Editing a minibinder against CutA

The target was the divalent-cation tolerance protein CutA from Pirellulaceae. Its site comprised a largely hydrophobic helix face, the strand following it, and a loop and helix near the C-terminus. The binder had 66 residues, forming a short strand and four helices. All structures and outcomes here were computed, so they are plausible predictions that no experiment has checked.

Target sequence: MNPLGVRCANLQNRSVLNGDPTSFAETHTRSRVRIPNQSSRLSKGAARWRFFLILEVFDSMSQAIVVQTTISSSANAEKLAETIIQHAQGACVQIVGPMISVYKWQGTIQKEEEFLVSIKTTSQAFPSLAELIRQHHTYDVPEIIAIPIVDGSSEYLEWVAQSVT

Starting binder sequence: QNIVLSASRRRQFSDAIASGREADMERFIAHLRSSGDRDDLALARLLERIMGMTEEEERRFARERQ

Co-folded model of the target and the binder:
């Protein structure tokens, strides 16, 4: 029914993949830090270097995230999941389905069976993971989104970090 | 180098940075130490080293980055 594999919220006129995923991931990570003005109550010049070092530490850290994509068959979902784990770009991949995707295509409402691929990973891994997904996906413009993990048990989040290169 | 923080922890860290107050950063560090989490403790130790740096140590660090 949808030969290009486009889904909800996809740009149907696009035949090329999205721009640089690194750009997107960096924007999400770095946009959460507001730069304080120079008159904030860090002490004089020496404190300014401590501030910049602290900001660099903050910028160097990953955030735990869930990356989601969808795929049309369970066999392809399993193959993609194994590839992600083998490349250490995700700590855990969960496949959920079958599910029904509902979207508008060429003026009509479509209903298609799909499988959700949900990946526990880090923000630092996202550019490499997104590229890996594109390379092994069957769709021209696959859904690839990152959802921040707002909180989690410390032991679990530590395991995620240790499992991802 | 692979310290991973939850979004909640990252927000607490960014708030302490944005306030510009050493007391707020010290409070965040104390919070990290109270958790017992390996990544939180590693971050706390790193931040304590930075907060305790002398002016001379900061200048040496700055030169190495040029």
């Amino acid at each position: 029914m949808n030969p290009l594999g486009v889904r909800c919220a996809n740009l149907q006129n696009r035949s090329v993949l999205n721009g640089d995923p690194t750009s997107f991931a960096e924007t999400h990570t770095r946009s959460r830090v507001r730069i304080p003005n120079q008159s904030s109550r860090l002490s004089k010049g020496a404190a300014r270097w401590r501030f910049f070092l602290i900001l660099e530490v903050f910028d160097s850290m990953s955030q735990a995230i869930v990356v989601q994509t969808t795929i049309s068959s369970s066999a392809n979902a399993e193959k993609l999941a194994e590839t992600i784990i083998q490349h250490a770009q995700g700590a855990c991949v969960q496949i959920v389905g079958p599910m029904i995707s509902v979207y508008k295509w060429q003026g009509t409402i479509q209903k298609e069976e799909e499988f959700l691929v949900s990946i526990k990973t880090t923000s630092q891994a996202f550019p490499s993971l997104a590229e890996l997904i594109r390379q092994h996906h069957t769709y021209d413009v696959p859904e690839i989104i990152a959802i921040p993990i707002v909180d989690g048990s410390s032991e679990y989040l530590e395991w995620v970090a240790q499992s991802v290169t | 180098q692979n310290i991973v923080l939850s979004a909640s922890r990252r927000r607490q860290f960014s708030d302490a940075i944005a306030s510009g107050r050493e007391a707020d950063m010290e409070r965040f560090i104390a919070h990290l130490r109270s958790s017992g989490d390996r990544d939180d403790l590693a971050l706390a130790r790193l931040l304590e080293r930075i907060m305790g740096m002398t002016e001379e140590e900061e200048r040496r660090f700055a030169r190495e980055r040029q």

The binder's strand paired with the target backbone at Ser62, while its helices lay against the target's Ile54, Phe58 and Met61. Each variant was compared with the parent sequence, meaning the best design so far, and only improvements were carried forward.

The first variant changed alanine 62 to valine in the binder's fourth helix, where the alanine rested against target Trp49. Predicted binding was unchanged. Valine met the same ring, apparently gaining little from its extra bulk.

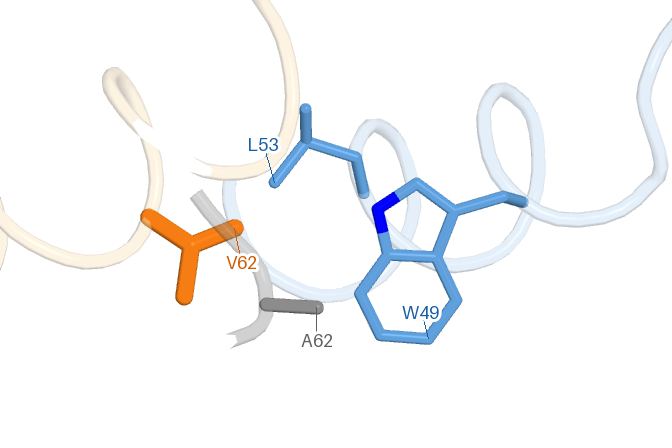
Alanine 62 to valine near target Trp49 and Leu53, with the old binder overlaid on the new pose, the old side chain gray, the new one orange and target residues blue. The close-ups each come from a single predicted structure, whose polar contacts are dashed; only those that persist from model to model count as bonds in the text.

Alanine 18 to serine, in the first helix, was paired with alanine 62 to aspartate. Ala18 had grazed target Arg34 and Pro36, and Ala62 had touched target Trp49. The pair left predicted binding about the same. Ser18 also brushed target Val33, while Asp62 only skimmed the tryptophan, suggesting that both positions were peripheral.

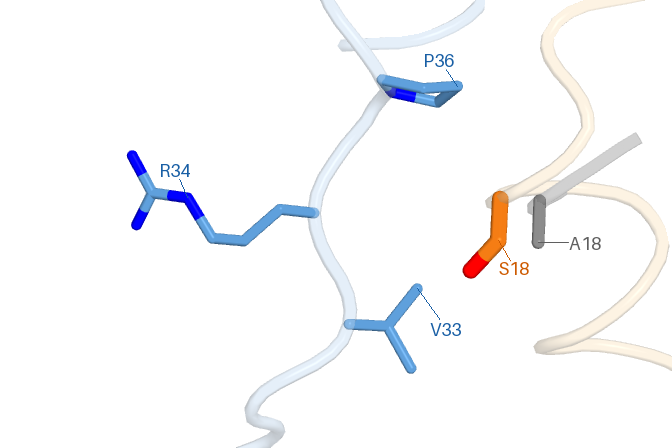
Alanine 18 to serine beside target Val33, Arg34 and Pro36.

Next came glutamate 26 to aspartate with aspartate 37 to methionine. Glu26, in the second helix, had no steady target partner. Asp37, in a loop, hydrogen-bonded to target Ser154 and sat near the like charge of target Glu158. Predicted binding improved, and both edits were kept. Met37 lay against target Ser154 and Glu155, while Asp26 made no lasting contact. Relief of charge repulsion was a plausible reason, though neither edit was tested alone.

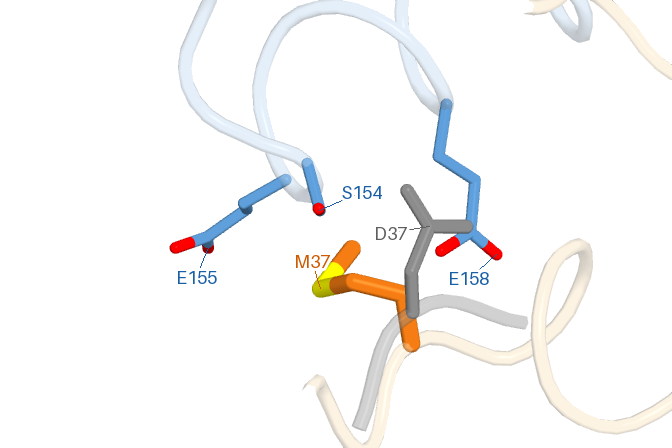
Aspartate 37 to methionine near target Ser154, Glu155 and Glu158, with the old binder overlaid on the new pose.

The binder's strand received isoleucine 3 to leucine and valine 4 to asparagine. Ile3 had touched target Met61, and Val4 had nestled among target Ser62, Gln63, Ala64, Thr122 and Ala161. This variant showed reduced predicted binding. Leu3 preserved the isoleucine's contacts, but Asn4 traded the valine's packing for a hydrogen bond to Ser62, and binder Leu5 lost its backbone bond to target Ala64. Asparagine is polar and favors strands less than valine, making it the likelier cause.

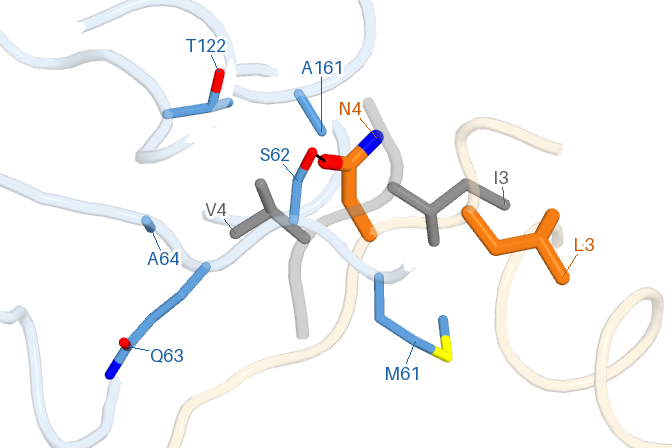
Valine 4 to asparagine and isoleucine 3 to leucine among target Met61, Ser62, Gln63, Ala64, Thr122 and Ala161.

Glutamate 58 to leucine replaced a fourth-helix residue that formed a salt bridge with target Arg50. The edit improved predicted binding and entered the parent sequence. The pose shifted, and Leu58 settled against target Leu42, Ala46 and Arg50. Covering these side chains, including the arginine's nonpolar stem, probably repaid more than a salt bridge competing with water.

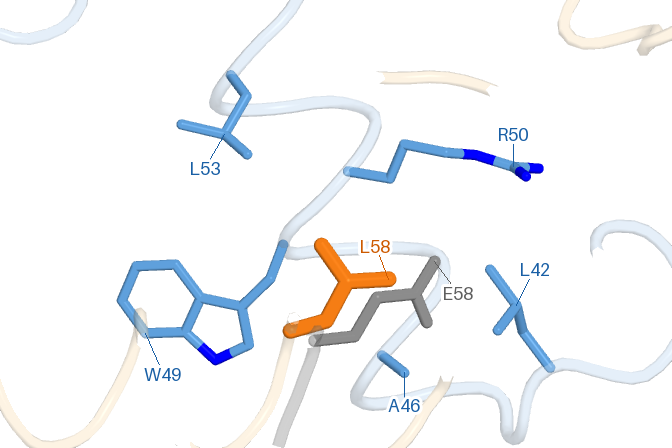
Glutamate 58 to leucine near target Leu42, Ala46 and Arg50, with the old binder overlaid on the new pose.

Leucine 47 to phenylalanine, in the third helix, came with arginine 60 to tryptophan, in the fourth. Leu47 had lightly touched target Ile54 and Val57, while Arg60 had no regular partner. Predicted binding was reduced. Phe47 pressed more fully on both target residues and Trp60 found no steady contact, but the binder moved and lost backbone bonds to target Ala64 and Ile149. The larger ring may have pushed it out of position, although the tryptophan could have contributed.

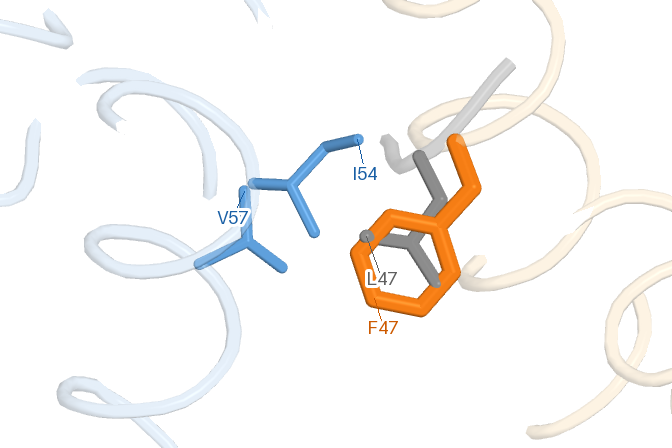
Leucine 47 to phenylalanine beside target Ile54 and Val57.

Arginine 49 to serine and arginine 65 to threonine altered the third and fourth helices, at residues with no persistent target contact in the parent sequence. There was no appreciable change in predicted binding. The pose shifted, but Ser49 remained unengaged and Thr65 only brushed target Trp49, so these arginines appeared dispensable.

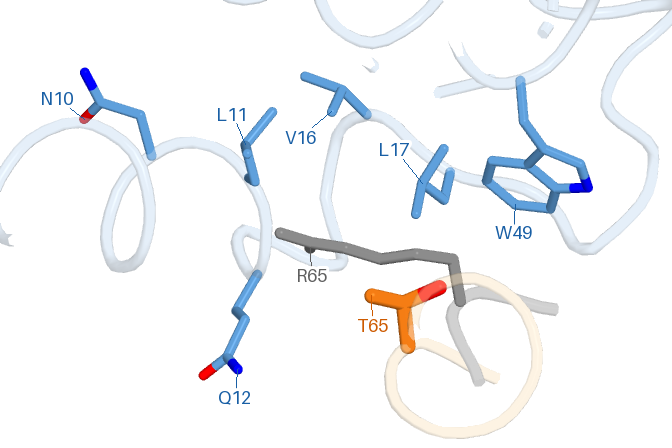
Arginine 65 to threonine with target Trp49 and residues including Leu11, Val16 and Leu17.

Another variant combined aspartate 26 to arginine with methionine 37 to aspartate. Asp26 had no steady contact, while Met37 lay against target Ser154 and Glu158. Together the edits reduced predicted binding. Asp37 regained its hydrogen bond to Ser154, but in the shifted pose binder Glu22 lost its salt bridge to target Arg50. This fitted a penalty for negative charge at position 37, without excluding an effect of Arg26.

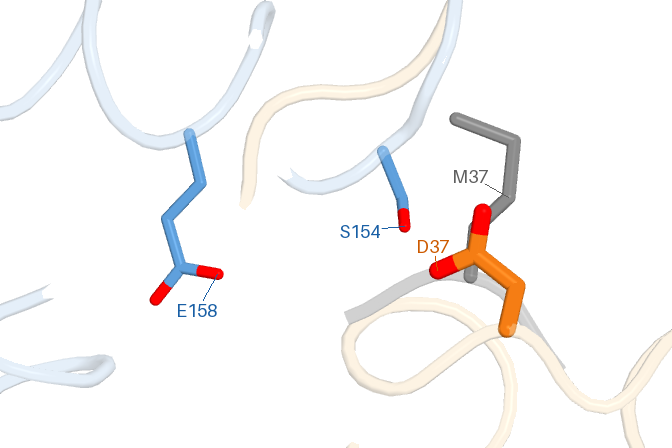
Methionine 37 to aspartate beside target Ser154 and Glu158.

Glutamine 66 to tyrosine changed the binder's C-terminal residue, which had no stable hold on the target. Predicted binding stayed level. Tyr66 reached target Trp49, but an aromatic contact on a presumably mobile chain end may have been worth little.

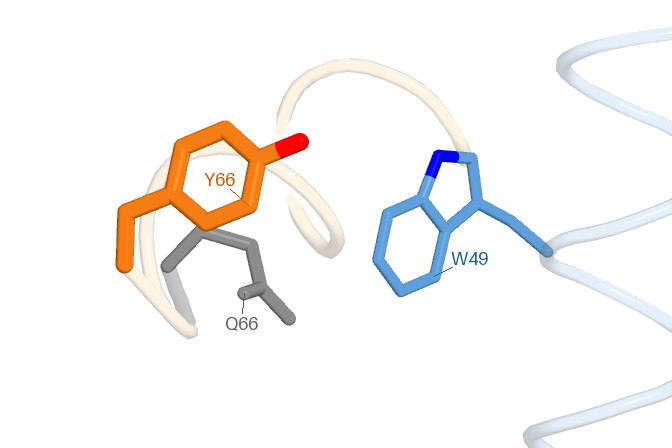
Glutamine 66 to tyrosine near target Trp49, with the old binder overlaid on the new pose.

Isoleucine 29 to tyrosine altered a second-helix residue with no consistent target contact. Predicted binding was greatly reduced, and the variant could not be placed reliably on the target. No contacts were therefore available to explain the loss. One possibility was that the bulky, more polar tyrosine disturbed the binder's own fold.

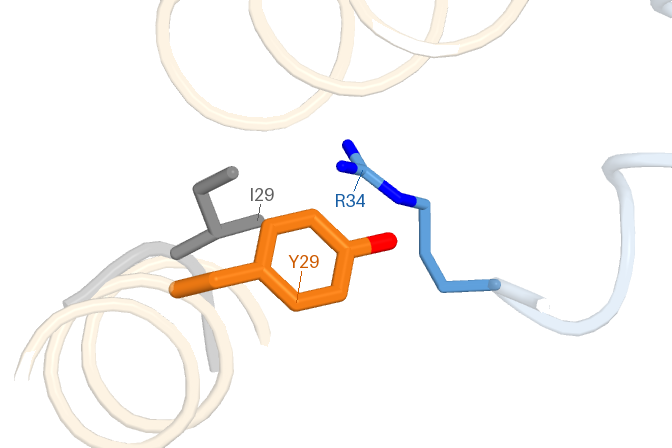
Isoleucine 29 to tyrosine near target Arg34, with the variant overlaid on the earlier design's pose.

The fourth helix received glutamate 57 to leucine and phenylalanine 61 to leucine. Glu57 had no regular partner, and Phe61 leaned on target Leu53. Predicted binding was again comparable to that of the parent sequence. Leu57 gained no steady contact and Leu61 scarcely reached Leu53, suggesting that the ring's contact was not essential.

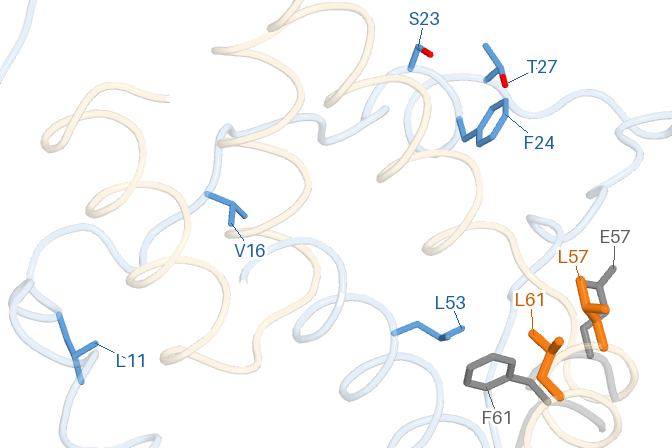
Phenylalanine 61 to leucine and glutamate 57 to leucine, with target residues including Leu11, Phe24 and Leu53.

Methionine 37 to asparagine replaced the loop side chain lying on target Ser154 and Glu158. This left predicted binding unchanged, so methionine stayed. Asn37 still touched Ser154. Because asparagine resembles aspartate without its charge, the result suggested that neutrality mattered more here than hydrophobic bulk.

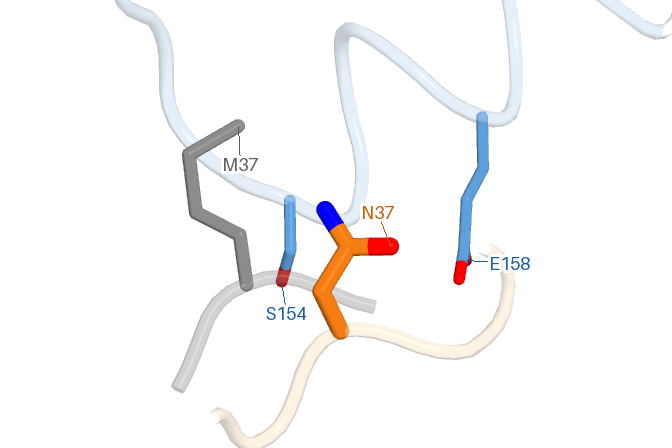
Methionine 37 to asparagine beside target Ser154 and Glu158.

Arginine 10 to methionine changed a first-helix residue that contacted target Phe58 and Gln63 and hydrogen-bonded to the backbone of target Met61. Predicted binding improved, and the variant became the parent sequence. Met10 packed against Phe58, Met61 and Gln63, and binder Phe13 regained contact with Met61. A flexible, nonpolar side chain probably suited this oily patch better than a charge that is costly to withdraw from water.

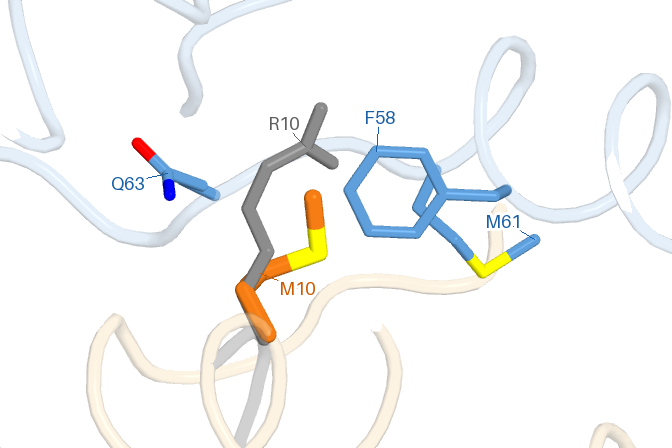
Arginine 10 to methionine near target Phe58, Met61 and Gln63, with the old binder overlaid on the new pose.

Methionine 10 to arginine was then combined with leucine 43 to alanine, in the third helix. Both old residues touched target Met61, and Met10 also met target Phe58 and Gln63. A large reduction in predicted binding followed. Arg10 hydrogen-bonded to the target backbone and Ala43 still reached Met61, but the pose shifted and the binder's strand lost contacts with target Ala64 and Thr122. The loss exceeded the earlier gain at position 10, hinting that shortening Leu43 also hurt.

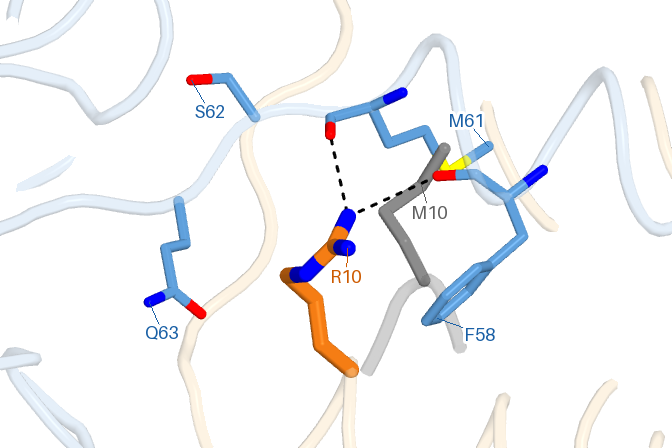
Methionine 10 to arginine beside target Phe58, Met61, Ser62 and Gln63.

Glycine 36 to aspartate and methionine 37 to asparagine changed neighboring loop residues. Gly36 had no lasting contact, and Met37 rested on target Ser154. The pair improved predicted binding and was carried forward. Both new residues only grazed target Ser154 and Glu158, with Asn37 also near target Leu157, so the contacts did not explain the gain. Asparagine alone had made no difference in an earlier parent sequence, pointing to Asp36 or the combination, perhaps through loop shape. Any penalty for negative charge evidently did not apply throughout the loop.

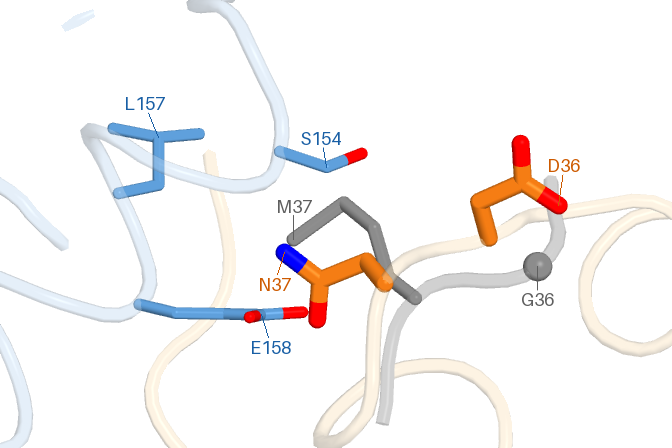
Methionine 37 to asparagine and glycine 36 to aspartate near target Ser154, Leu157 and Glu158, with the old binder overlaid on the new pose.

Asparagine 37 to aspartate was tried with methionine 53 to glycine. Asn37 had skimmed target Ser154, Leu157 and Glu158, and Met53, in the loop before the fourth helix, lay on target Leu53. Predicted binding was sharply reduced. Asp37 contacted Ser154, Gly53 only brushed target Arg50, and in the shifted pose the first helix lost contacts with target Phe51 and Ile54. Renewed repulsion, lost packing and a looser loop could each have contributed.

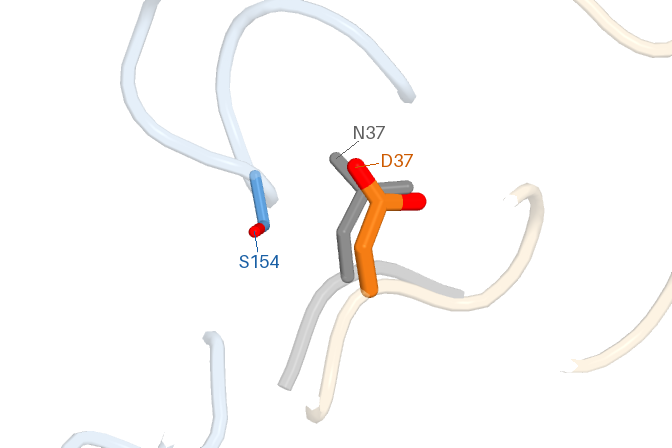
Asparagine 37 to aspartate near target Ser154, with the old binder overlaid on the new pose.

The best design carried arginine 10 to methionine, glutamate 26 to aspartate, glycine 36 to aspartate, aspartate 37 to asparagine and glutamate 58 to leucine. Its predicted binding was greatly improved over the start, and its interface was modelled with confidence.

Final binder sequence: QNIVLSASRMRQFSDAIASGREADMDRFIAHLRSSDNRDDLALARLLERIMGMTEEELRRFARERQ

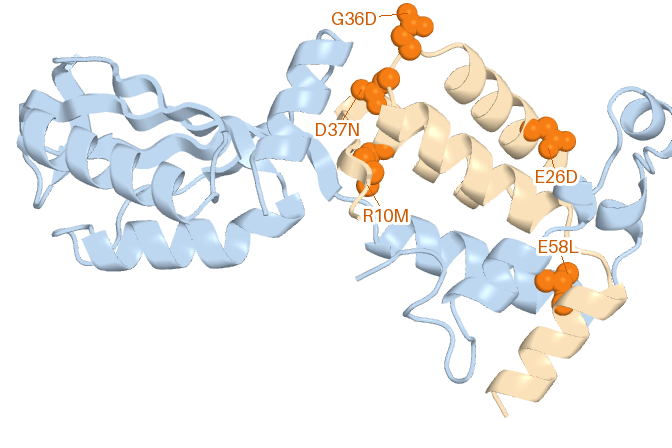
The whole final complex, with the target pale blue, the binder pale orange and side chains that differ from the start as orange spheres.

Overall, the predictions favored a binder strand paired with target Ser62 and Ala64, with a nonpolar, strand-forming residue such as valine at position 4. Binder Phe13, Ile17, Leu43, Ile50 and Met53 covered the target's hydrophobic stretch from Phe51 to Met61. The clearest preferences were for nonpolar side chains at binder positions 10 and 58: methionine against target Phe58 and Met61, and leucine against target Leu42, Ala46 and Arg50. An uncharged residue appeared preferable at binder position 37, with asparagine doing best beside Asp36, while edits near target Trp49 mattered little. The predictions argued against tyrosine at binder position 29 and, less certainly because they came in paired edits, against asparagine at 4, aspartate at 37, alanine at 43, phenylalanine at 47 and glycine at 53.